Student: The target is an MmcQ/YjbR family DNA-binding protein from Actinocatenispora. Its site mixes greasy methionine and aromatic side chains with threonines and charged groups, so how does an antibody Fv cover the former without stranding the latter away from water?

The target sequence is: MAGATFEQVRGIALGLPGAEEVSTWGTETVFQVGGKMFAVAAPDEPHATVKSTPDEQASLVARDPDTYAVAPTTGRFGWVRVELARVDPAALRALLVAAWRAAAPRRLTTGYDTEPT

The starting design is: VH: QVQLVQSGAEVKKPGASVKVSCKASGYTFTQYSIHWVRQAPGQGLEWIGYIWPVNGIAYYNQKFKNRVTMTRDTSTSTAYMELSRLRSEDTAVYYCARFGDPLGYSSDDADIWGQGTTLTVSS VL: DIQMTQSPSSLSASVGDRVTITCKASQSILYLGINFLNWYQQKPGKAPKLLIYAASRLQSGVPSRFSGSGSGTDFTLTISPVQAEDFATYYCQQIYGFSDTFGAGTKLELK

The predicted pose of the binder on its target:
């Protein structure tokens, strides 16, 4: 059973329309679209932090507390910390797409929703 | 219209309790925490705590933790704050508020404040 | 908890002046290049109104004469030029993590 890697997070995030990566003051890579952050990861970190909703955060943590946690600084805004070694790659993709959708301008999400996957 | 509408003014005696309501409309209630902030006459803003409507978990300023209870009813999109063992020092305007995510949310994540509920505690 | 020290407690100004108000956090409130710092304006009998979020980002509908600066622990609200409607009390707020703290407030009065 495979987990996921930073490179998979990066590959999925940058494959989304208009997504960009930006380095922060640390080693973190921030993924953003239209100037809005939707995910954070780093090559040497076991976790990714992904924008979600309080409803989905609560659901994920309840279902799989070994994989999902309330994010330390931003958790009250619905961000989820994801243990990459444990997460199902398809679930990770779904989380990143949902995070991007929440951040992206409507013109990008409308185009994405009408494209075959 | 995104808004928070609070219950009306209250007058209480020392030792009583008060329960203030805060009804949300125009957004998905479970998507944001609801904060409670008070302001005594001539004083600054004092944070009391917040509740996550999705699961009802609350976080309290230590100053109030033994006297305050925050609850919510997701079916009516209403948050509540109950303050017990009232003292004259609890005389204040009590606000509920929703605060936005600073990490680049859209304008839909803007702060929203209720109109305030005046509580007077006097013998 | 993170303490917010706001100064001055009050100041007097005339219409057209430039005023600055400072706020200091007891620890850094910077995360991922974003400062978790808000500025509010409050007039008597009214709820606070958000002016600036993320230390420097102007809230929609707020005039550009308001600006915020600073990072980490030291923050400044600037009003230039002061207008008649700006006489009010101003508060900073940190929203880092799971608790909030407000500064004590700065009353801006007409000279």
């Amino acid at each position: 059973m495979a987990g996921a890697t930073f490179e998979q997070v990066r590959g999925i995030a940058l494959g989304l329309p208009g997504a960009e990566e930006v380095s922060t003051w640390g080693t973190e890579t921030v993924f953003q679209v239209g100037g809005k952050m939707f995910a954070v990861a780093a090559p040497d970190e076991p976790h990714a932090t992904v924008k979600s909703t309080p409803d989905e955060q609560a659901s994920l943590v309840a279902r799989d507390p070994d994989t999902y946690a309330v994010a330390p600084t931003t958790g009250r805004f619905g961000w989820v910390r994801v243990e990459l070694a444990r997460v199902d790659p398809a679930a990770l993709r779904a989380l990143l797409v949902a995070a991007w959708r929440a951040a992206a301008p409507r013109r990008l999400t409308t185009g994405y929703d009408t494209e075959p996957t | 219209q995104v808004q928070l509408v609070q219950s009306g003014a209250e007058v209480k005696k020392p030792g009583a309790s008060v329960k203030v309501s805060c009804k949300a409309s125009g957004y998905t209630f479970t998507q944001y925490s609801i904060h409670w902030v008070r302001q005594a006459p001539g004083q600054g803003l004092e944070w009391i705590g917040y509740i996550w409507p999705v699961n009802g978990i609350a976080y309290y300023n230590q100053k109030f933790k033994n006297r305050v209870t925050m609850t919510r009813d997701t079916s009516t999109s209403t948050a509540y704050m109950e303050l017990s063992r009232l003292r004259s020092e609890d005389t204040a305007v009590y606000y509920c508020a929703r605060f936005g995510d600073p990490l680049g949310y859209s304008s839909d994540d803007a702060d929203i404040w209720g109109q305030g509920t005046t509580l007077t505690v006097s013998s | 908890d993170i303490q917010m020290t706001q100064s001055p407690s009050s100041l007097s100004a005339s219409v057209g002046d430039r005023v600055t108000i400072t706020c200091k956090a007891s620890q850094s409130i910077l995360y991922l290049g974003i400062n978790f710092l808000n500025w509010y304006q409050q007039k008597p009998g009214k709820a606070p109104k958000l002016l600036i979020y993320a230390a420097s980002r102007l809230q929609s509908g707020v005039p550009s004469r308001f600006s915020g600066s600073g990072s980490g622990t030291d923050f400044t609200l600037t009003i230039s030029p002061v207008q008649a409607e700006d006489f009010a009390t101003y508060y900073c707020q940190q929203i880092y993590g799971f608790s909030d703290t407000f500064g004590a407030g700065t009353k801006l009065e007409l000279k």

Tutor: Every structure and outcome here is a computed prediction, not a laboratory measurement. Numbering runs sequentially along each chain. Binder residues are marked heavy or light, and the rest belong to the target. Each step is compared with the baseline, the best design so far.

Student: Heavy Q31 grazes T53, P54 and D55, while light I34 rests against M37. Is predicted binding preserved, improved or reduced following heavy Q31→N with light I34→V?

Tutor: Preserved, and the baseline stays. Asparagine keeps the faint contacts, valine only just reaches M37, and heavy T30 loses its hydrogen bond to D55. These contacts seem to contribute little.

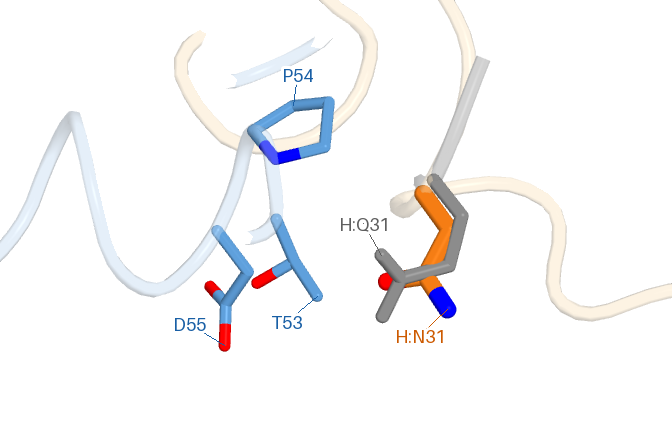
Heavy Q31→N is shown near T53, P54 and D55, with the old side chain gray, the new one orange and target residues blue. Only one of the repeated predictions is pictured each time, with dashes for its possible hydrogen bonds; the text counts only contacts that most of the models share.

Student: Heavy H35 lies against R76. Can you tell me whether heavy H35→W improves or worsens modelled binding?

Tutor: Worsens it. Tryptophan still meets R76, and the light S99 backbone gains a hydrogen bond to that arginine, so the contacts don't explain the drop. The larger ring may crowd its neighbours.

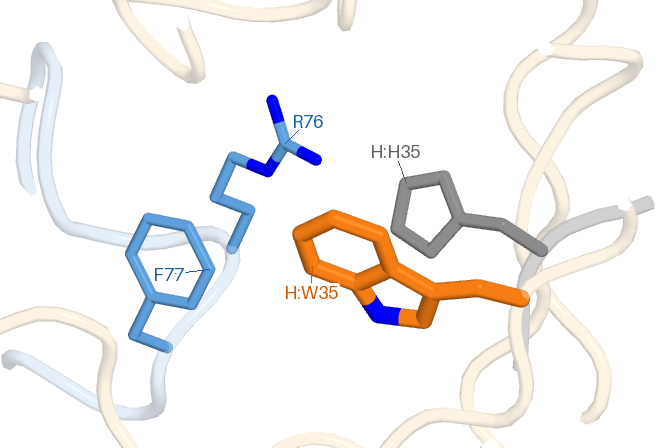
Heavy H35→W is shown with R76 and F77.

Student: Light Y96, in CDR-L3, leans on T73. Should light Y96→V be avoided?

Tutor: Yes, predicted binding drops. A backbone hydrogen bond to T73 replaces the packing, while contacts with D55, A58 and M37 are lost elsewhere. Valine probably covers this target loop less well than a broad ring.

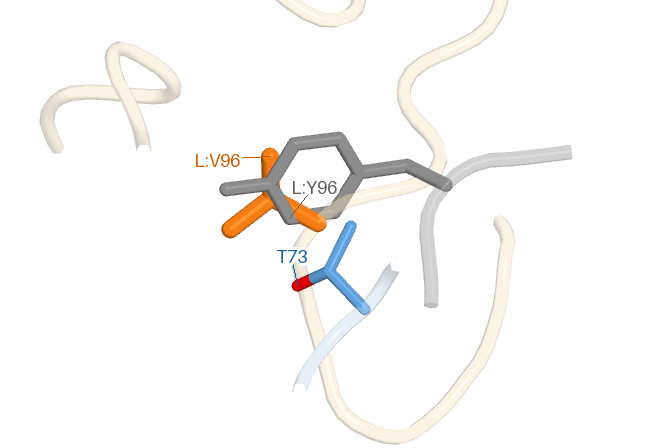
Light Y96→V is shown beside T73.

Student: Heavy D101, in CDR-H3, touches F77 and hydrogen-bonds to W79, and light I95 skims R76 and F77. Would the design bind better or worse after heavy D101→Y with light I95→D?

Tutor: Far worse, by prediction, with no reliable pose to inspect. Tyrosine might be too bulky, or the new aspartate poorly solvated beside F77, but the two effects can't be separated.

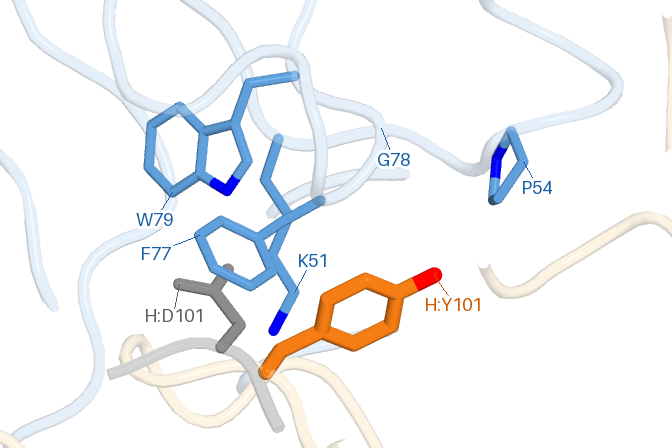
Heavy D101→Y is shown among K51, F77 and W79.

Student: Heavy T30 hydrogen-bonds to D55, and heavy D101 again meets F77 and W79. What is the expected affinity change for heavy T30→D with heavy D101→G?

Tutor: None to speak of. Heavy D30 makes no lasting contact and the glycine merely brushes F77, but heavy L103 picks up F77 and light I95 settles against R76. That repacking may compensate, and the aspartate at heavy 101 appears dispensable in this pairing.

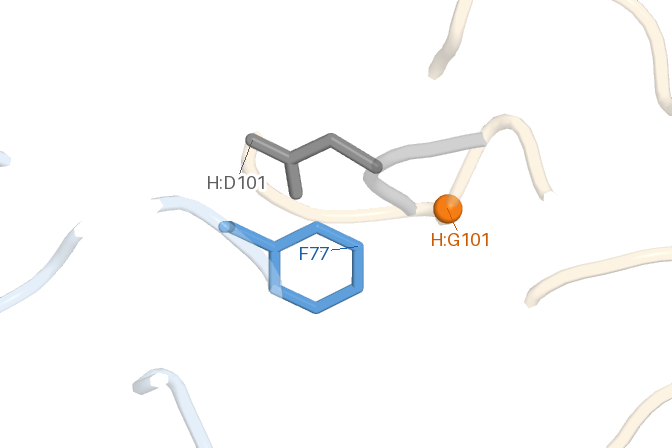
Heavy D101→G is shown near F77, with the old binder laid onto the new pose.

Student: Back to heavy H35, which sits against R76. Is computed binding preserved, improved or reduced following heavy H35→E?

Tutor: Preserved, so histidine stays. Glutamate forms a salt bridge with R76, but the cost of stripping water from a carboxylate may cancel the benefit, especially as light D100 already pairs with that arginine.

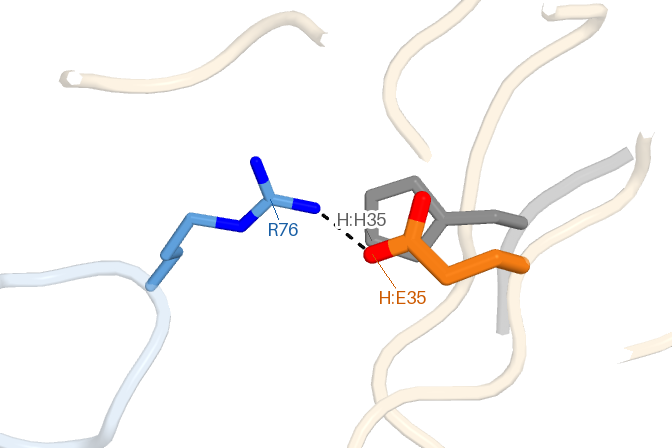
Heavy H35→E is shown beside R76.

Student: Light Y31 covers T73 and T74, and light Y96 also meets T73. Does light Y31→F with light Y96→L improve or worsen predicted binding?

Tutor: It worsens it greatly, and no dependable pose emerges. One replacement removes a hydroxyl and the other a whole phenol ring. Tyrosine's flat face and polar tip may suit these threonines, though neither replacement can be blamed alone.

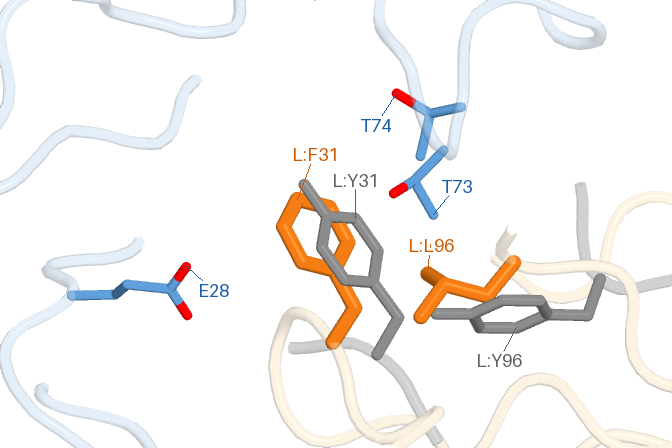
Light Y31→F and light Y96→L are shown with E28, T73 and T74.

Student: In CDR-L1, light Y31 lies over T73 and T74, while light G33 has no stable contact. Should light Y31→K with light G33→V be avoided?

Tutor: Yes, binding is expected to fall. Lysine keeps T73 but loses T74, valine only grazes T24 and M37, and the light G97 backbone loses its hydrogen bond to R76. A flexible lysine may be a poor substitute for the ring, although valine could contribute too.

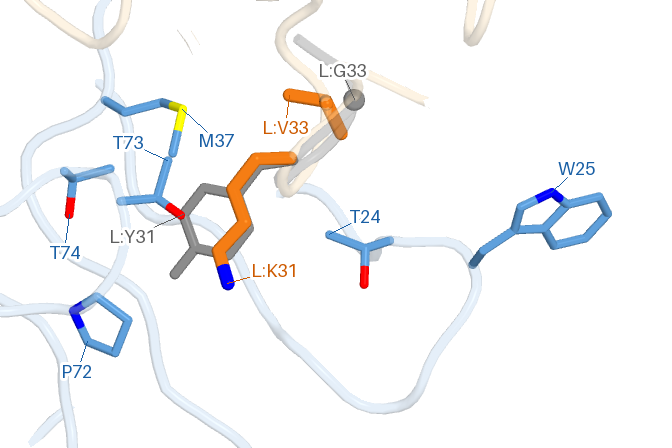
Light Y31→K and light G33→V are shown near T24, M37, T73 and T74.

Student: Heavy S106 just reaches K36. Would the design bind better or worse after heavy S106→R?

Tutor: Neither, it is predicted to be similar. Arginine also just reaches K36, and light I34 slips off M37. The added positive charge can probably stay in water, clear of the lysine's.

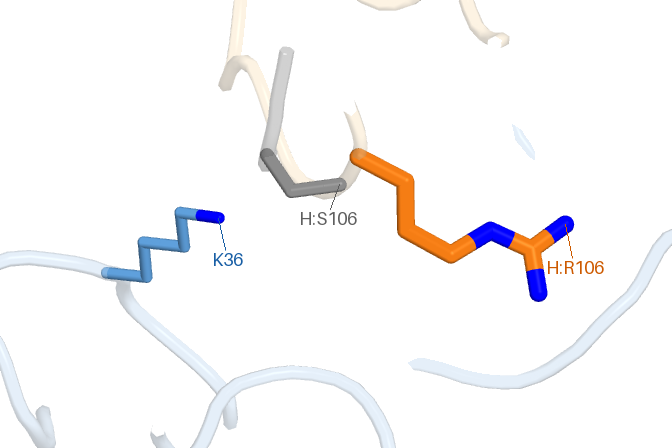
Heavy S106→R is shown beside K36.

Student: Heavy F99 brushes F77, and light D100 forms a salt bridge with R76. What is the expected affinity change for heavy F99→L with light D100→E?

Tutor: A decrease. Glutamate keeps the bridge and adds packing against R76, and leucine still brushes F77. Elsewhere, heavy V54 loses A58 and light L32 loses M37, though other contacts form. The longer acid or the missing ring may shift how the chains sit, but the contacts give no clear cause.

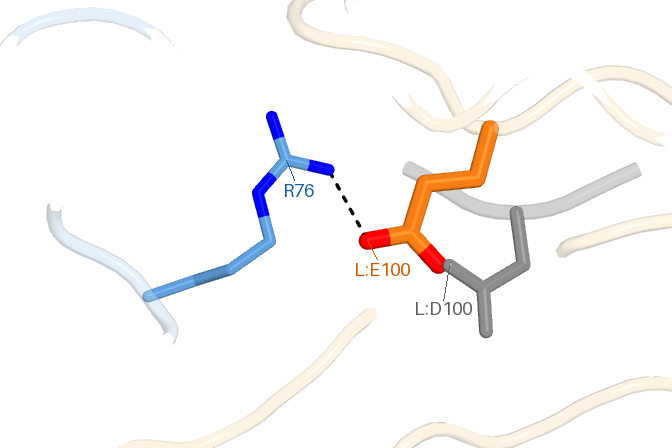
Light D100→E is shown with R76.

Student: Heavy Q31 lightly touches T53, P54 and D55. Is modelled binding preserved, improved or reduced following heavy Q31→N alone?

Tutor: Preserved, so the starting design remains the baseline. Asparagine skims P54 and D55, and heavy D101 loses its hydrogen bond to W79 without evident cost. Amide length seems unimportant at this edge.

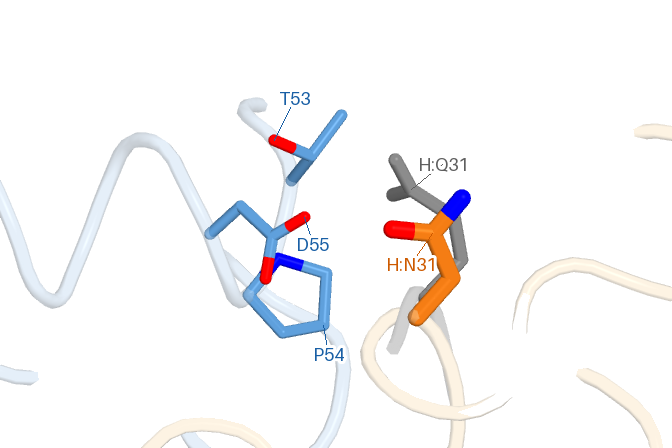
Heavy Q31→N is shown alongside T53, P54 and D55.

Student: Heavy L103 nestles among M37, T74 and W79, its backbone hydrogen-bonded to that of M37, and light D100 pairs with R76. Can you tell me whether heavy L103→R with light D100→T improves or worsens binding?

Tutor: The prediction is far worse, with no trustworthy pose. The pair would put a charge into a largely nonpolar patch and take an acidic partner from R76. Either could plausibly do the damage.

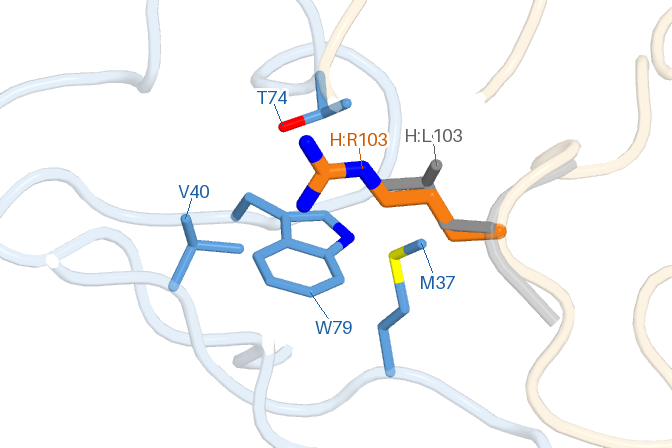
Heavy L103→R is shown among M37, V40, T74 and W79.

Student: Heavy G104, in CDR-H3, has no consistent contact with the target. Should heavy G104→S be avoided?

Tutor: No, it boosts predicted binding and joins the baseline. Serine makes only glancing contacts with the target's K36, M37, K51 and A103, which hardly explain the gain. Being less flexible than glycine, it may steady the loop that presents heavy L103 to the M37 strand.

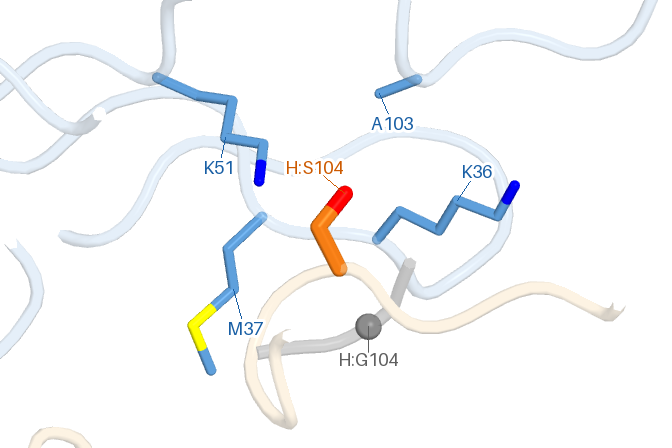
Heavy G104→S is shown with the target's K36, M37, K51 and A103.

Student: Heavy V54, in CDR-H2, rests on the target helix at P54 and D55, while light G33 holds no contact. Would the design bind better or worse after heavy V54→A with light G33→D?

Tutor: Better, as modelled, and both are carried forward. Alanine keeps the helix contacts, while aspartate lies against T24 and W25 and hydrogen-bonds to the W25 backbone. A short carboxylate is a good acceptor for an exposed loop amide, so that foothold may help, but the smaller alanine could also fit the helix more comfortably.

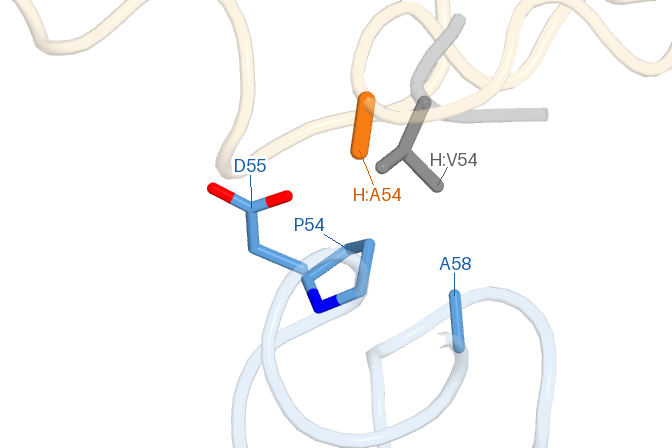
Heavy V54→A is shown against P54, D55 and A58.

Student: Light D33 now holds T24 and W25, and heavy L103 contacts M37, T74 and W79. What is the expected affinity change for heavy L103→V with light D33→Y?

Tutor: A decrease. Valine keeps M37, backbone bond included, and W79, but falls short of T74. Tyrosine leaves the W25 loop for V22, V30 and M37, and hydrogen-bonds to Q32. A baseline salt bridge between heavy D109 and K36 also disappears. Leucine's reach may matter, though this pair doesn't isolate it.

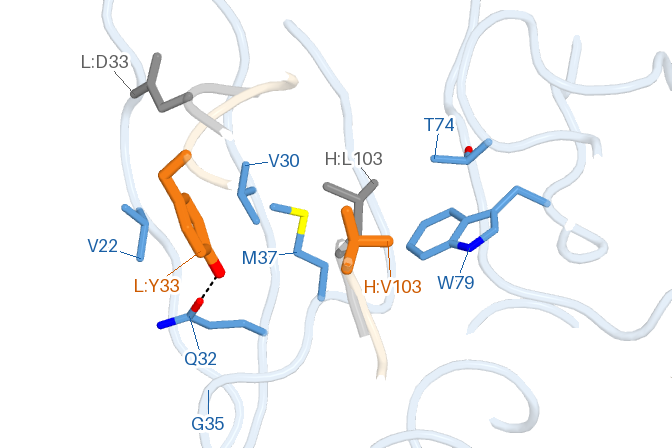
Heavy L103→V and light D33→Y are shown with V22, Q32, M37, T74 and W79.

Student: Heavy W52 presses on V70 and R76, and light D33 on T24 and W25. Is predicted binding preserved, improved or reduced following heavy W52→N with light D33→G?

Tutor: Preserved, and the baseline is unchanged. Glycine gives up the loop contacts, but asparagine hydrogen-bonds to Q57 and the P54 backbone, and heavy T30 gains a backbone bond with D55. New polar contacts at the helix may offset the losses, or the aspartate may matter less than its contacts suggest.

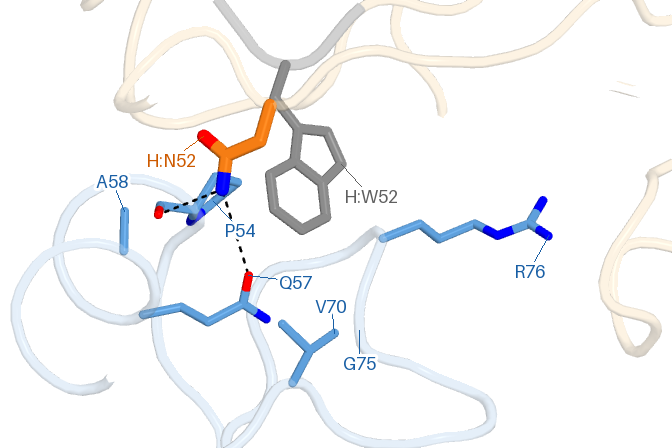
Heavy W52→N is shown near P54, Q57, V70 and R76.

Student: Heavy D109 pairs with K36, and light F98 lies across V70, P72 and G75. Does heavy D109→F with light F98→G improve or worsen computed binding?

Tutor: It worsens it. Neither new residue keeps a stable contact, and light G97 loses its backbone hydrogen bond with T73. Losing the charge pair, the aromatic cover or both probably accounts for this.

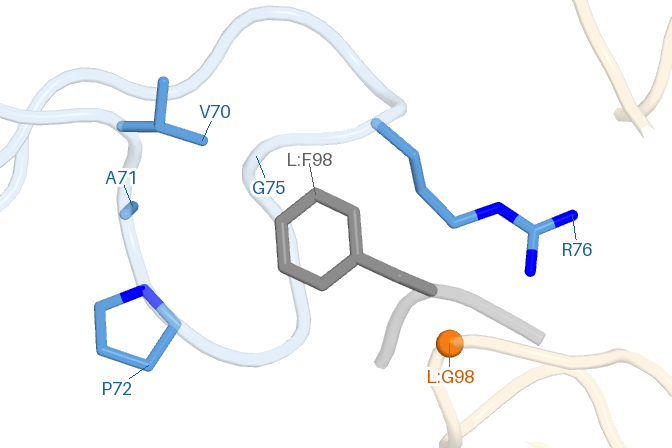
Light F98→G is shown with V70, P72 and G75.

Student: Which design comes out best overall?

Tutor: The one carrying heavy V54→A, heavy G104→S and light G33→D. It is predicted to bind far better than the start, with a confidently modelled interface.

Its sequence is: VH: QVQLVQSGAEVKKPGASVKVSCKASGYTFTQYSIHWVRQAPGQGLEWIGYIWPANGIAYYNQKFKNRVTMTRDTSTSTAYMELSRLRSEDTAVYYCARFGDPLSYSSDDADIWGQGTTLTVSS VL: DIQMTQSPSSLSASVGDRVTITCKASQSILYLDINFLNWYQQKPGKAPKLLIYAASRLQSGVPSRFSGSGSGTDFTLTISPVQAEDFATYYCQQIYGFSDTFGAGTKLELK

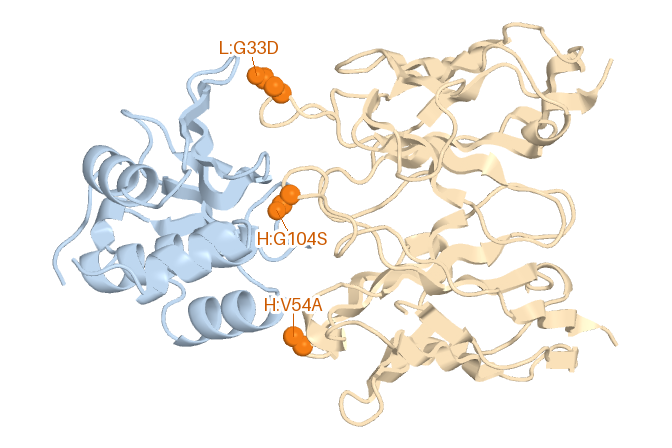
The whole final complex is shown with the target pale blue, the binder pale orange and the side chains that differ from the start as orange spheres.

Student: So what does this target want from a binder?

Tutor: The predictions favor a nonpolar side chain with leucine's reach at heavy 103, touching M37, T74 and W79 while its backbone pairs with M37. Next door they favor serine over glycine at heavy 104, the only gain traced to a single replacement. Light L32 adds nonpolar cover around V30, M37 and V40, and aromatic rings at light 31, 96 and 98 cover the stretch from V70 to G75.

Around that core, the favored design uses short acids: light D100 for R76, heavy D109 for K36, heavy D101 for K51 and W79, and light D33 for the W25 backbone. A small alanine at heavy 54 faces the helix. Most of this evidence comes from paired replacements, and both heavy D101 and light D33 can give way to glycine in certain pairs. Heavy 31 and 106 tolerate the replacements tried.

The predictions argue against tryptophan at heavy 35 and valine at light 96. They also disfavor combinations that alter both light-chain tyrosines over T73, or that bring charge to heavy 103 or light 95. An extra salt bridge or hydrogen bond alone is no assurance of better predicted binding.